Nanobody variants against an ABM domain-containing protein

The site on this ABM domain-containing protein from Enterobacterales posed a mixed chemical problem. Across its helices and a neighbouring strand, hydrophobic side chains lay beside charged groups, so a binder had to cover the former without leaving the latter buried and unpaired.

Target sequence: MITVIAEIKVRSGHLDEIVKRFQALQAEVLAEEGCYQYAPLTDTLPAIEPQTLAPDTIFMLERWGSHAHLDAHLKTAHMVRHHKETQDQVESVTLRILTDRSAISTQK

Starting nanobody sequence: QVQLVESGGGMVQPGGSLRLSCAASGFTKYPYDMAWVRRAPGKGPEWVSTISFTGATKYYADSVKGRFTISRDNAKNTLYLQMNSLKPEDTALYYCARGMAWVDDGSWYYLEYWGQGTQVTVSS

Structure prediction before any mutation:
Amino acid sequence: MITVIAEIKVRSGHLDEIVKRFQALQAEVLAEEGCYQYAPLTDTLPAIEPQTLAPDTIFMLERWGSHAHLDAHLKTAHMVRHHKETQDQVESVTLRILTDRSAISTQK
Amino acid sequence: QVQLVESGGGMVQPGGSLRLSCAASGFTKYPYDMAWVRRAPGKGPEWVSTISFTGATKYYADSVKGRFTISRDNAKNTLYLQMNSLKPEDTALYYCARGMAWVDDGSWYYLEYWGQGTQVTVSS
């Protein structure tokens, strides 16, 4: 089980469009083998004092059964199509691939 | 701009070994697989091996299985091909490539960054 946080910076003015694309994609991704979570997140507004903002940024919160499940996900027709259709609006992607170190599961 | 630069080619006798390296530099927006492709004299390109984005999945052409090992070091942005038990048939210009996944059974698309190649010559 791995957790992925993908920080996706988009061109100014395109955030809502790209969020909608992820929303449309979400059901297909959740149906993939080994997908336990696939959620597009953005800053909660209005901001609070301790909050660090990431304007024009989508954080994908994902859980996959293994690296192999993540690799297979990236090769699906819907992800290949998504990348081709958004490449001109996405400025950068930064990935963190993480292990859950929790003593108590809260994911049920 | 993405740039791919191969090195480590040379001349070896049959049964010898070489390790090829591919230094990758430049911008990338999306996760990508990396591959080795070779072109023998007078022949078209032949896919050799692919390694997945995470490094968890590796694919090999039947002609090189058990002799070649693909690996990547994402911290150094470097792809490797360890070639053992080399044969005269392995003589080719070896290219590093980056793009969508190649699978030896069903690969039908990939993307488009290629290096200049490094020559491997296996001669008795």
């Amino acid at each position: 089980m791995i957790t992925v946080i993908a920080e996706i910076k988009v061109r100014s003015g395109h955030l809502d469009e790209i969020v909608k694309r992820f929303q449309a994609l979400q059901a297909e991704v959740l149906a993939e083998e080994g997908c336990y979570q696939y959620a597009p997140l953005t800053d909660t507004l209005p901001a609070i004092e301790p909050q660090t903002l990431a304007p024009d940024t989508i954080f994908m919160l994902e859980r996959w059964g293994s690296h192999a499940h993540l690799d297979a996900h990236l090769k699906t027709a819907h992800m290949v199509r998504h990348h081709k259709e958004t490449q001109d609006q996405v400025e950068s992607v930064t990935l963190r691939i993480l292990t859950d170190r929790s003593a108590i599961s809260t994911q049920k | 701009q993405v740039q791919l630069v191969e090195s480590g080619g040379g001349m070896v006798q049959p049964g010898g070994s070489l390790r090829l390296s591919c230094a990758a530099s430049g911008f990338t927006k999306y996760p990508y697989d990396m591959a080795w492709v070779r072109r023998a004299p007078g022949k078209g390109p032949e896919w050799v091996s692919t390694i997945s984005f995470t490094g968890a999945t590796k694919y090999y052409a039947d002609s090189v299985k058990g002799r070649f090992t693909i690996s990547r070091d994402n911290a150094k942005n470097t792809l490797y091909l360890q070639m053992n038990s080399l044969k005269p048939e392995d003589t080719a210009l070896y290219y590093c490539a980056r793009g969508m996944a190649w699978v030896d059974d069903g690969s039908w698309y990939y993307l488009e960054y290629w290096g200049q190649g490094t020559q491997v010559t296996v001669s008795s």

All structures and binding changes described here were computational predictions, not experimental observations. Numbering is sequential along each chain and follows no antibody scheme. Every residue cited from 67 to 97 belongs to the target, and every replacement to the nanobody. Each round modified the incumbent, the best design up to that point.

1. Asp33Glu + Tyr109Glu changed a CDR1 aspartate salt-bridged to target Lys75 and a CDR3 tyrosine that grazed the same lysine. The pair was predicted to improve binding and was carried forward. Glu33 kept the bridge, while Glu109 made no lasting contact. Elsewhere in the binder, Thr57 gained a hydrogen bond to Asp71, the Ala101 backbone bonded to Lys75, and Trp102 replaced Tyr30 against His83. The benefit may have come from these indirect adjustments.

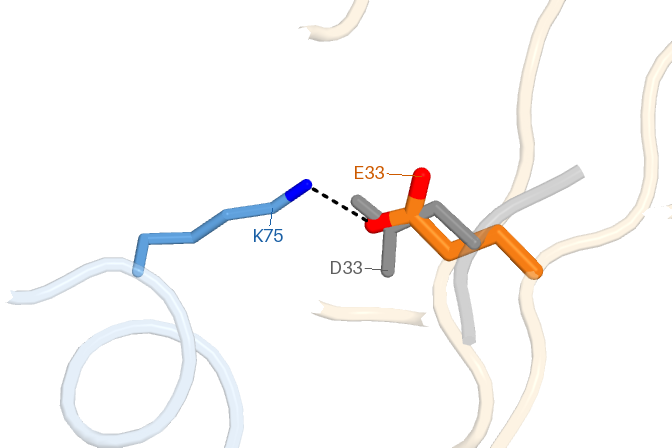
Asp33Glu beside target Lys75, with the old side chain in gray, the new one in orange and the target in blue. Dashes in these pictures mark polar contacts in a single prediction; the text counts only contacts that most of the models share.

2. Thr54Val + Val103Ile replaced a CDR2 threonine that touched target His67 and hydrogen-bonded to Asp71, and a CDR3 valine whose backbone bonded to Lys75. The variant was predicted to bind much more weakly. Val54 added contact with Leu70 but bonded to Asp71 only through its backbone, and Ile103 had no stable partner. Extra hydrophobic contact apparently could not repay the lost polar bonds.

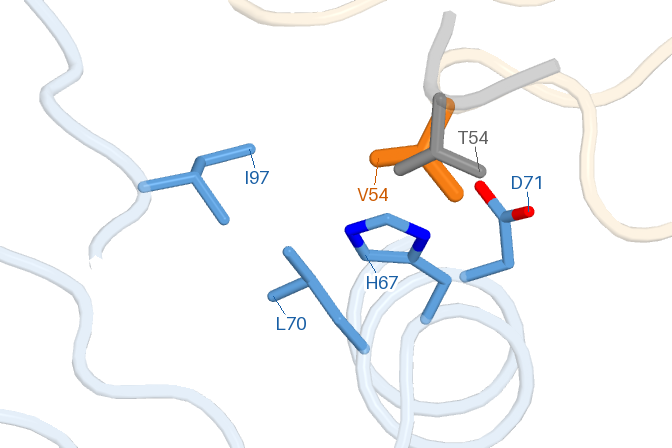
Thr54Val among target His67, Leu70, Asp71 and Ile97.

3. Thr57Arg + Trp102Ser exchanged a CDR2 hydrogen-bond partner of target Asp71 and a CDR3 ring resting on Val80 and His83. This was predicted to impair binding severely. Both new side chains only brushed the target, and two binder backbone bonds to Lys75 disappeared, suggesting that the tryptophan had helped position its loop.

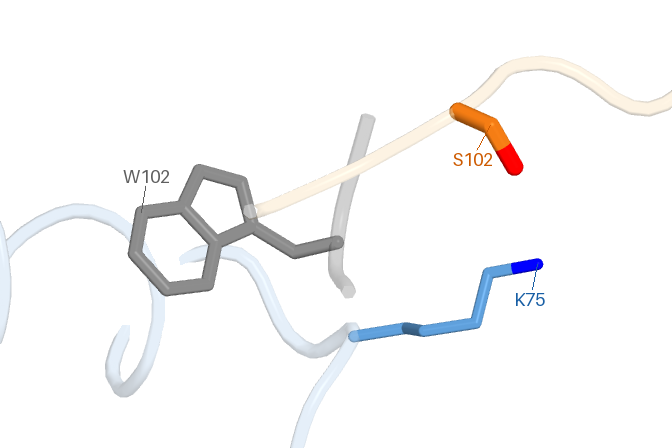
Trp102Ser near target Lys75, with the old binder superimposed on the new pose.

4. Thr57Lys + Val103Glu altered residues hydrogen-bonded to target Asp71 and Lys75, respectively. The design was predicted to bind more weakly. Lys57 lay against Ala68 instead of pairing with Asp71, and Glu103 scarcely reached Lys84. The likely cost was giving up two hydrogen bonds for charges that formed no salt bridge.

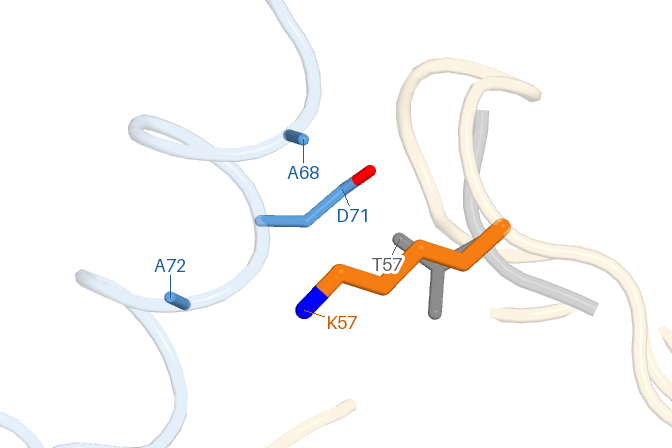
Thr57Lys with target Ala68, Asp71 and Ala72.

5. In CDR3, Asp105Pro + Tyr110Asp replaced a salt-bridge partner of target Lys75 and a tyrosine without lasting contacts. The variant was predicted to bind more tightly and became the incumbent. Pro105 rested against Lys75, and Asp110 stayed unengaged. The contacts did not explain the gain, although proline may have stiffened the loop.

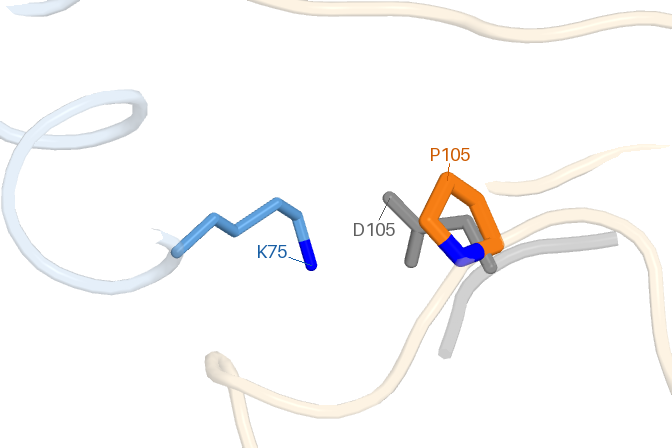
Asp105Pro next to target Lys75.

6. Ala56Asn + Trp102Glu changed a CDR2 alanine against target His67 and the ring covering Val80 and His83. The replacements were predicted to impair binding. Asn56 still touched His67, while Glu102 gained a salt bridge to Lys84 and a backbone bond to Lys75. These probably failed to offset the lost ring packing and three other CDR3 contacts with Lys75.

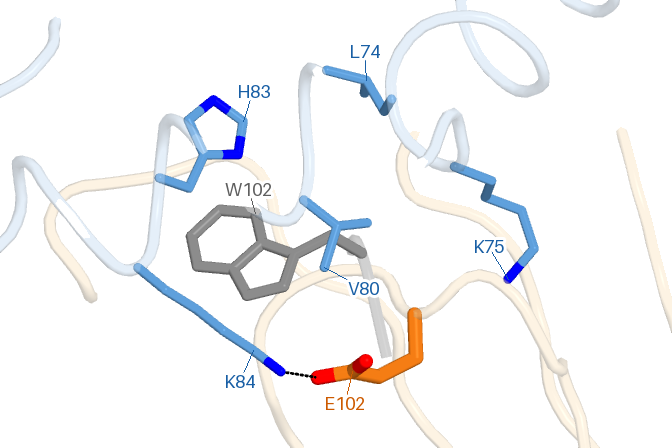
Trp102Glu amid target Leu74, Lys75, Val80, His83 and Lys84.

7. Ser52Asp + Trp102Phe replaced a CDR2 serine hydrogen-bonded to target Asp71 and the tryptophan on Val80 and His83. The result was predicted to bind far more weakly. No reliable bound structure emerged, but repulsion between binder Asp52 and target Asp71 was a plausible cause.

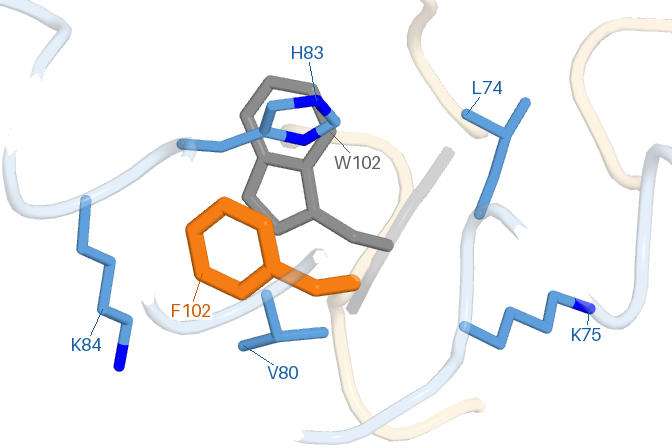
Trp102Phe with target Leu74, Lys75, Val80, His83 and Lys84.

8. Lys29Arg + Trp102Tyr varied that tryptophan along with a CDR1 lysine, which touched target Glu91 and hydrogen-bonded to the backbones of Gln87 and Val90. The pair was predicted to impair binding. Arg29 retained only a backbone-to-backbone bond with Val93, while Tyr102 met Leu74, Met79 and His83. Arginine's broad, flat tip may have fitted poorly where lysine's compact amine had bonded.

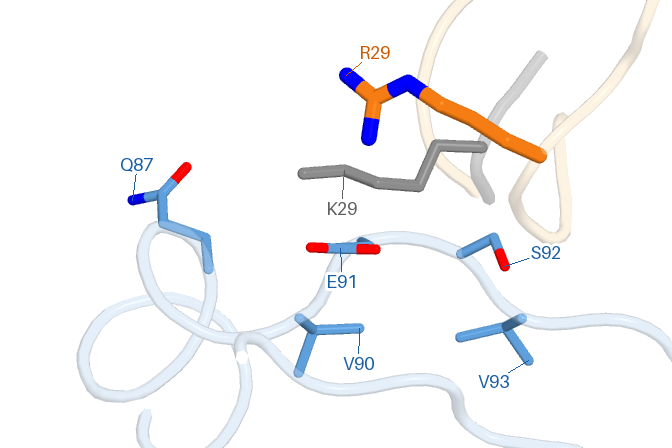
Lys29Arg beside target Gln87 and Val90 through Val93.

9. Ser52Arg + Thr54Ser changed two CDR2 hydroxyl residues bonded to target Asp71, the latter also touching His67. This was predicted to impair binding greatly, and the complex could not be modelled with confidence. Despite its complementary charge, arginine was perhaps too large for the serine's place.

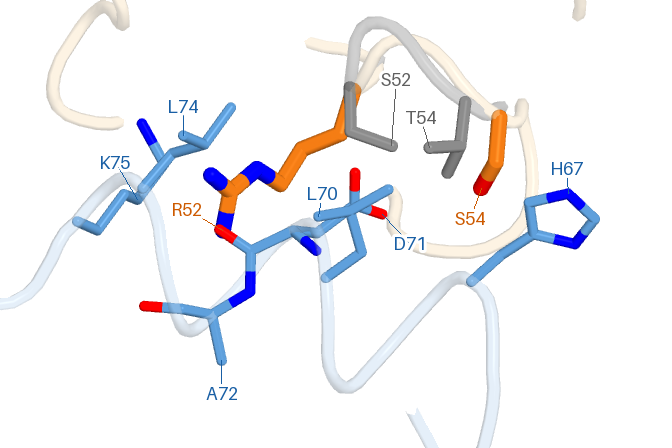
Ser52Arg + Thr54Ser overlaid on the earlier pose, near target His67, Asp71 and Lys75.

10. In CDR1, Tyr30Trp + Pro31Phe enlarged a tyrosine lying on target Val90 and Val93 and a proline just reaching Leu95. The variant was predicted to bind much more weakly. Phe31 contacted Leu74, Val93 and Leu95, but Trp30 made only glancing contact and binder Lys29 lost its hydrogen bonds. The added bulk seemed to displace the loop.

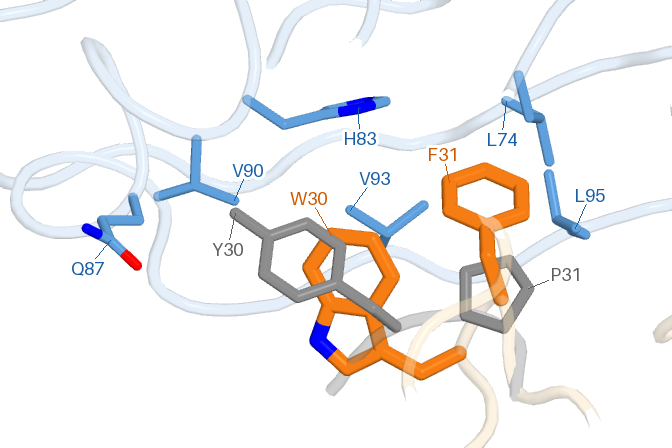
Tyr30Trp + Pro31Phe with target Leu74, Val90, Val93 and Leu95.

11. Lys29Tyr + Pro105Tyr replaced the lysine bonded to the target backbone and the proline against Lys75. Together they were predicted to impair binding sharply. Tyr29 held no lasting contact and Tyr105 only skimmed Lys75, so both CDR1 and CDR3 probably lost support.

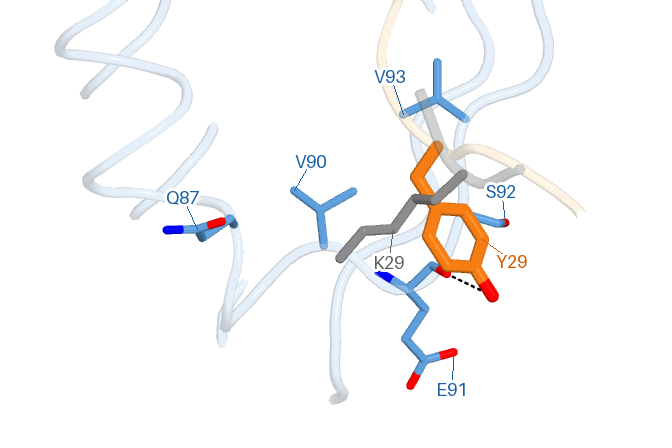
Lys29Tyr near target Gln87 and Val90 through Val93.

12. Ala56Lys + Trp102Ile altered the alanine on target His67 and the tryptophan on Val80 and His83. This design was predicted to bind far more weakly. Lys56 preserved the His67 contact, whereas Ile102 merely grazed Lys75. Hydrophobic character without the ring's reach appeared insufficient, though the added lysine could also have contributed.

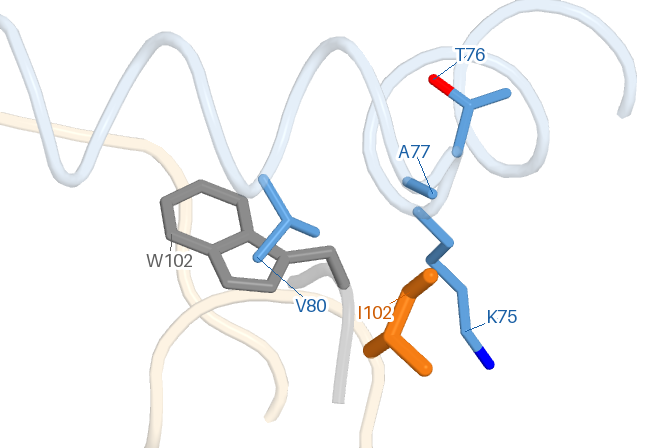
Trp102Ile near target Lys75, Thr76, Ala77 and Val80, with the old binder superimposed on the new pose.

13. Lys29Asn + Thr57Lys changed the hydrogen-bond partners of the target's Gln87 and Val90 backbones and of Asp71. The combination was predicted to impair binding severely and gave no dependable pose. Asparagine may have been too short, and lysine too long, to reproduce those bonds.

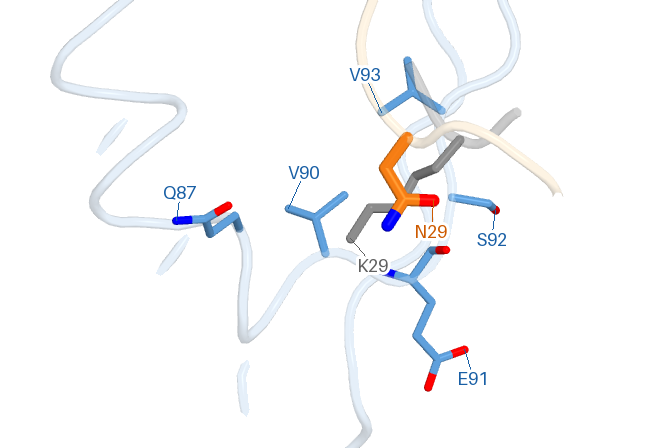
Lys29Asn with target Gln87 and Val90 through Val93.

14. Lys29Leu + Phe53Asn exchanged the same backbone-binding lysine and a CDR2 ring seated on target Leu70 and Leu74. The variant was predicted to bind much more weakly. Its placement was uncertain, but a double mismatch seemed likely: leucine's side chain could donate no hydrogen bond, and asparagine offered little to a hydrophobic surface.

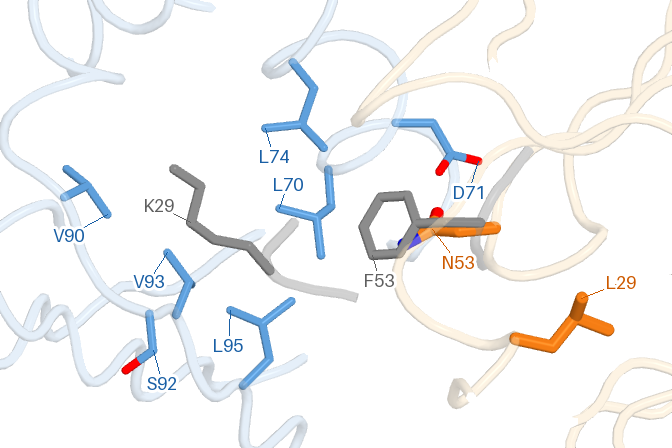
Lys29Leu + Phe53Asn overlaid on the earlier pose, with target Leu70, Leu74, Val90 and Val93.

15. Glu33Asp + Ala101Trp restored the original salt-bridge partner of target Lys75 and enlarged a CDR3 alanine whose backbone bonded to that lysine. The pair was predicted to improve binding and entered the incumbent. Both Lys75 interactions survived, and Trp101 lay against Leu74, His83, Val93 and Leu95. Binder Pro31 and Phe53 also gained packing there. The indole probably filled hydrophobic space between helices and strand, although its effect was not separated from that of Asp33.

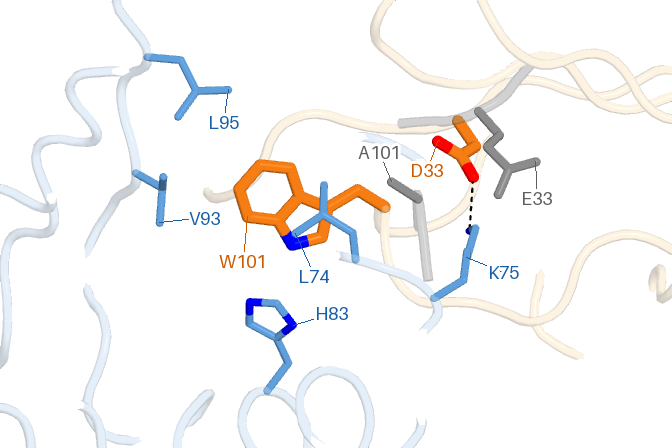
Glu33Asp + Ala101Trp among target Leu74, Lys75, His83, Val93 and Leu95.

16. Lys29Phe + Met100Leu replaced the lysine bonded to target Gln87, Val90 and Val93 and a CDR3 methionine that brushed Lys75 and Gln87. The changes were predicted to impair binding greatly. No trustworthy pose resulted, plausibly because a phenyl ring could not supply the amine's hydrogen bonds.

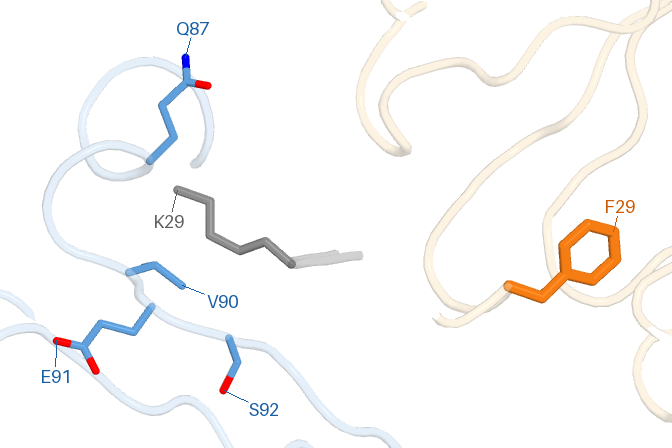
Lys29Phe overlaid on the earlier pose, beside target Gln87, Val90, Glu91 and Ser92.

17. Lys29Phe + Ser107Thr combined that lysine replacement with one at a CDR3 serine lacking stable contacts. This variant too was predicted to bind far more weakly, with its placement unresolved. The recurrence pointed toward Phe29, though it was never tested alone.

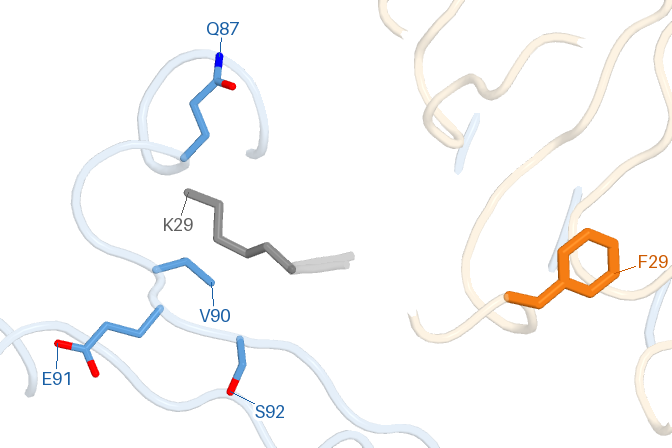
Lys29Phe in this variant, superimposed on the earlier pose near target Gln87 and Val90 through Ser92.

18. Pro31Arg + Trp101Gly changed two residues on target Val93 and Leu95, the tryptophan also covering Leu74 and His83. They were predicted to impair binding severely, and no reliable complex was obtained. Removing the ring while bringing a charge to this hydrophobic patch was the likely reason.

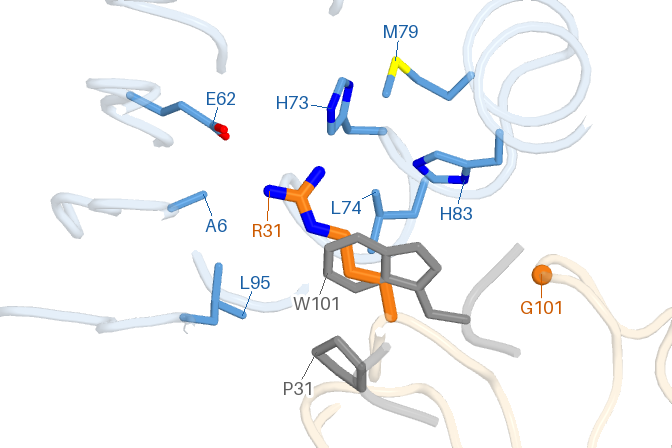
Pro31Arg + Trp101Gly with target Leu74, Met79, His83 and Leu95.

19. Ala56Leu + Trp101Leu replaced the alanine on target His67 and the tryptophan spanning that patch. The design was predicted to bind much more weakly. Leu56 still met His67, but binder Ser52 and Thr57 lost some contact with Asp71. Leu101 kept the backbone bond to Lys75 yet covered only Leu74. Leucine was perhaps too small in CDR3 and too bulky in CDR2.

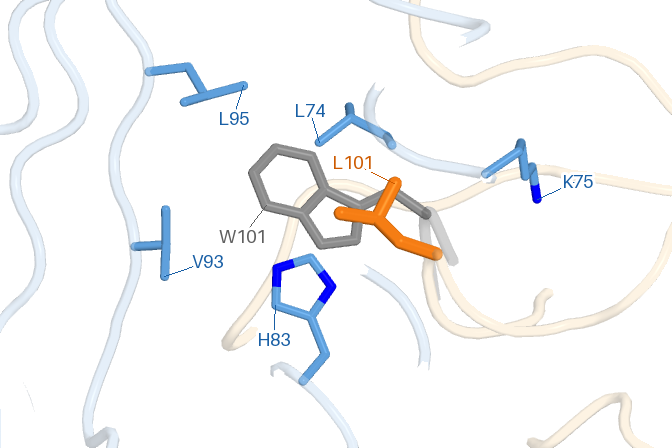
Trp101Leu amid target Leu74, Lys75, His83, Val93 and Leu95.

The best design overall came from round 15 and differed from the start by Ala101Trp + Asp105Pro + Tyr109Glu + Tyr110Asp. It was predicted to bind far more tightly than the starting nanobody, with a confidently modelled interface.

Final sequence: QVQLVESGGGMVQPGGSLRLSCAASGFTKYPYDMAWVRRAPGKGPEWVSTISFTGATKYYADSVKGRFTISRDNAKNTLYLQMNSLKPEDTALYYCARGMWWVDPGSWEDLEYWGQGTQVTVSS

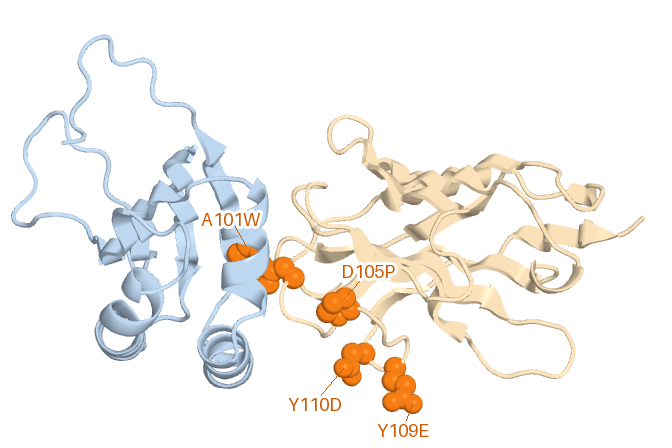
The final complex, with the target in pale blue, the binder in pale orange and side chains that differ from the start as orange spheres.

Because replacements came in pairs, the preferences of single positions remained inferences. For the target's hydrophobic surface, the predictions favored large rings on the binder: Trp101 across Leu74, His83, Val93 and Leu95, Trp102 on Val80 and His83, and Phe53 on the leucines, with Tyr30 and a compact Pro31 along the strand. For its polar groups, they favored Lys29 against the Gln87 and Val90 backbones, small hydroxyl residues at binder positions 52, 54 and 57 around Asp71 with Ala56 alongside, and an acid at position 33 sharing Lys75 with the CDR3 backbone. They disfavored replacing Lys29, crowding CDR1 or CDR2, shrinking either interface tryptophan, and trading a fitted hydrogen bond for a charge, even a seemingly complementary one.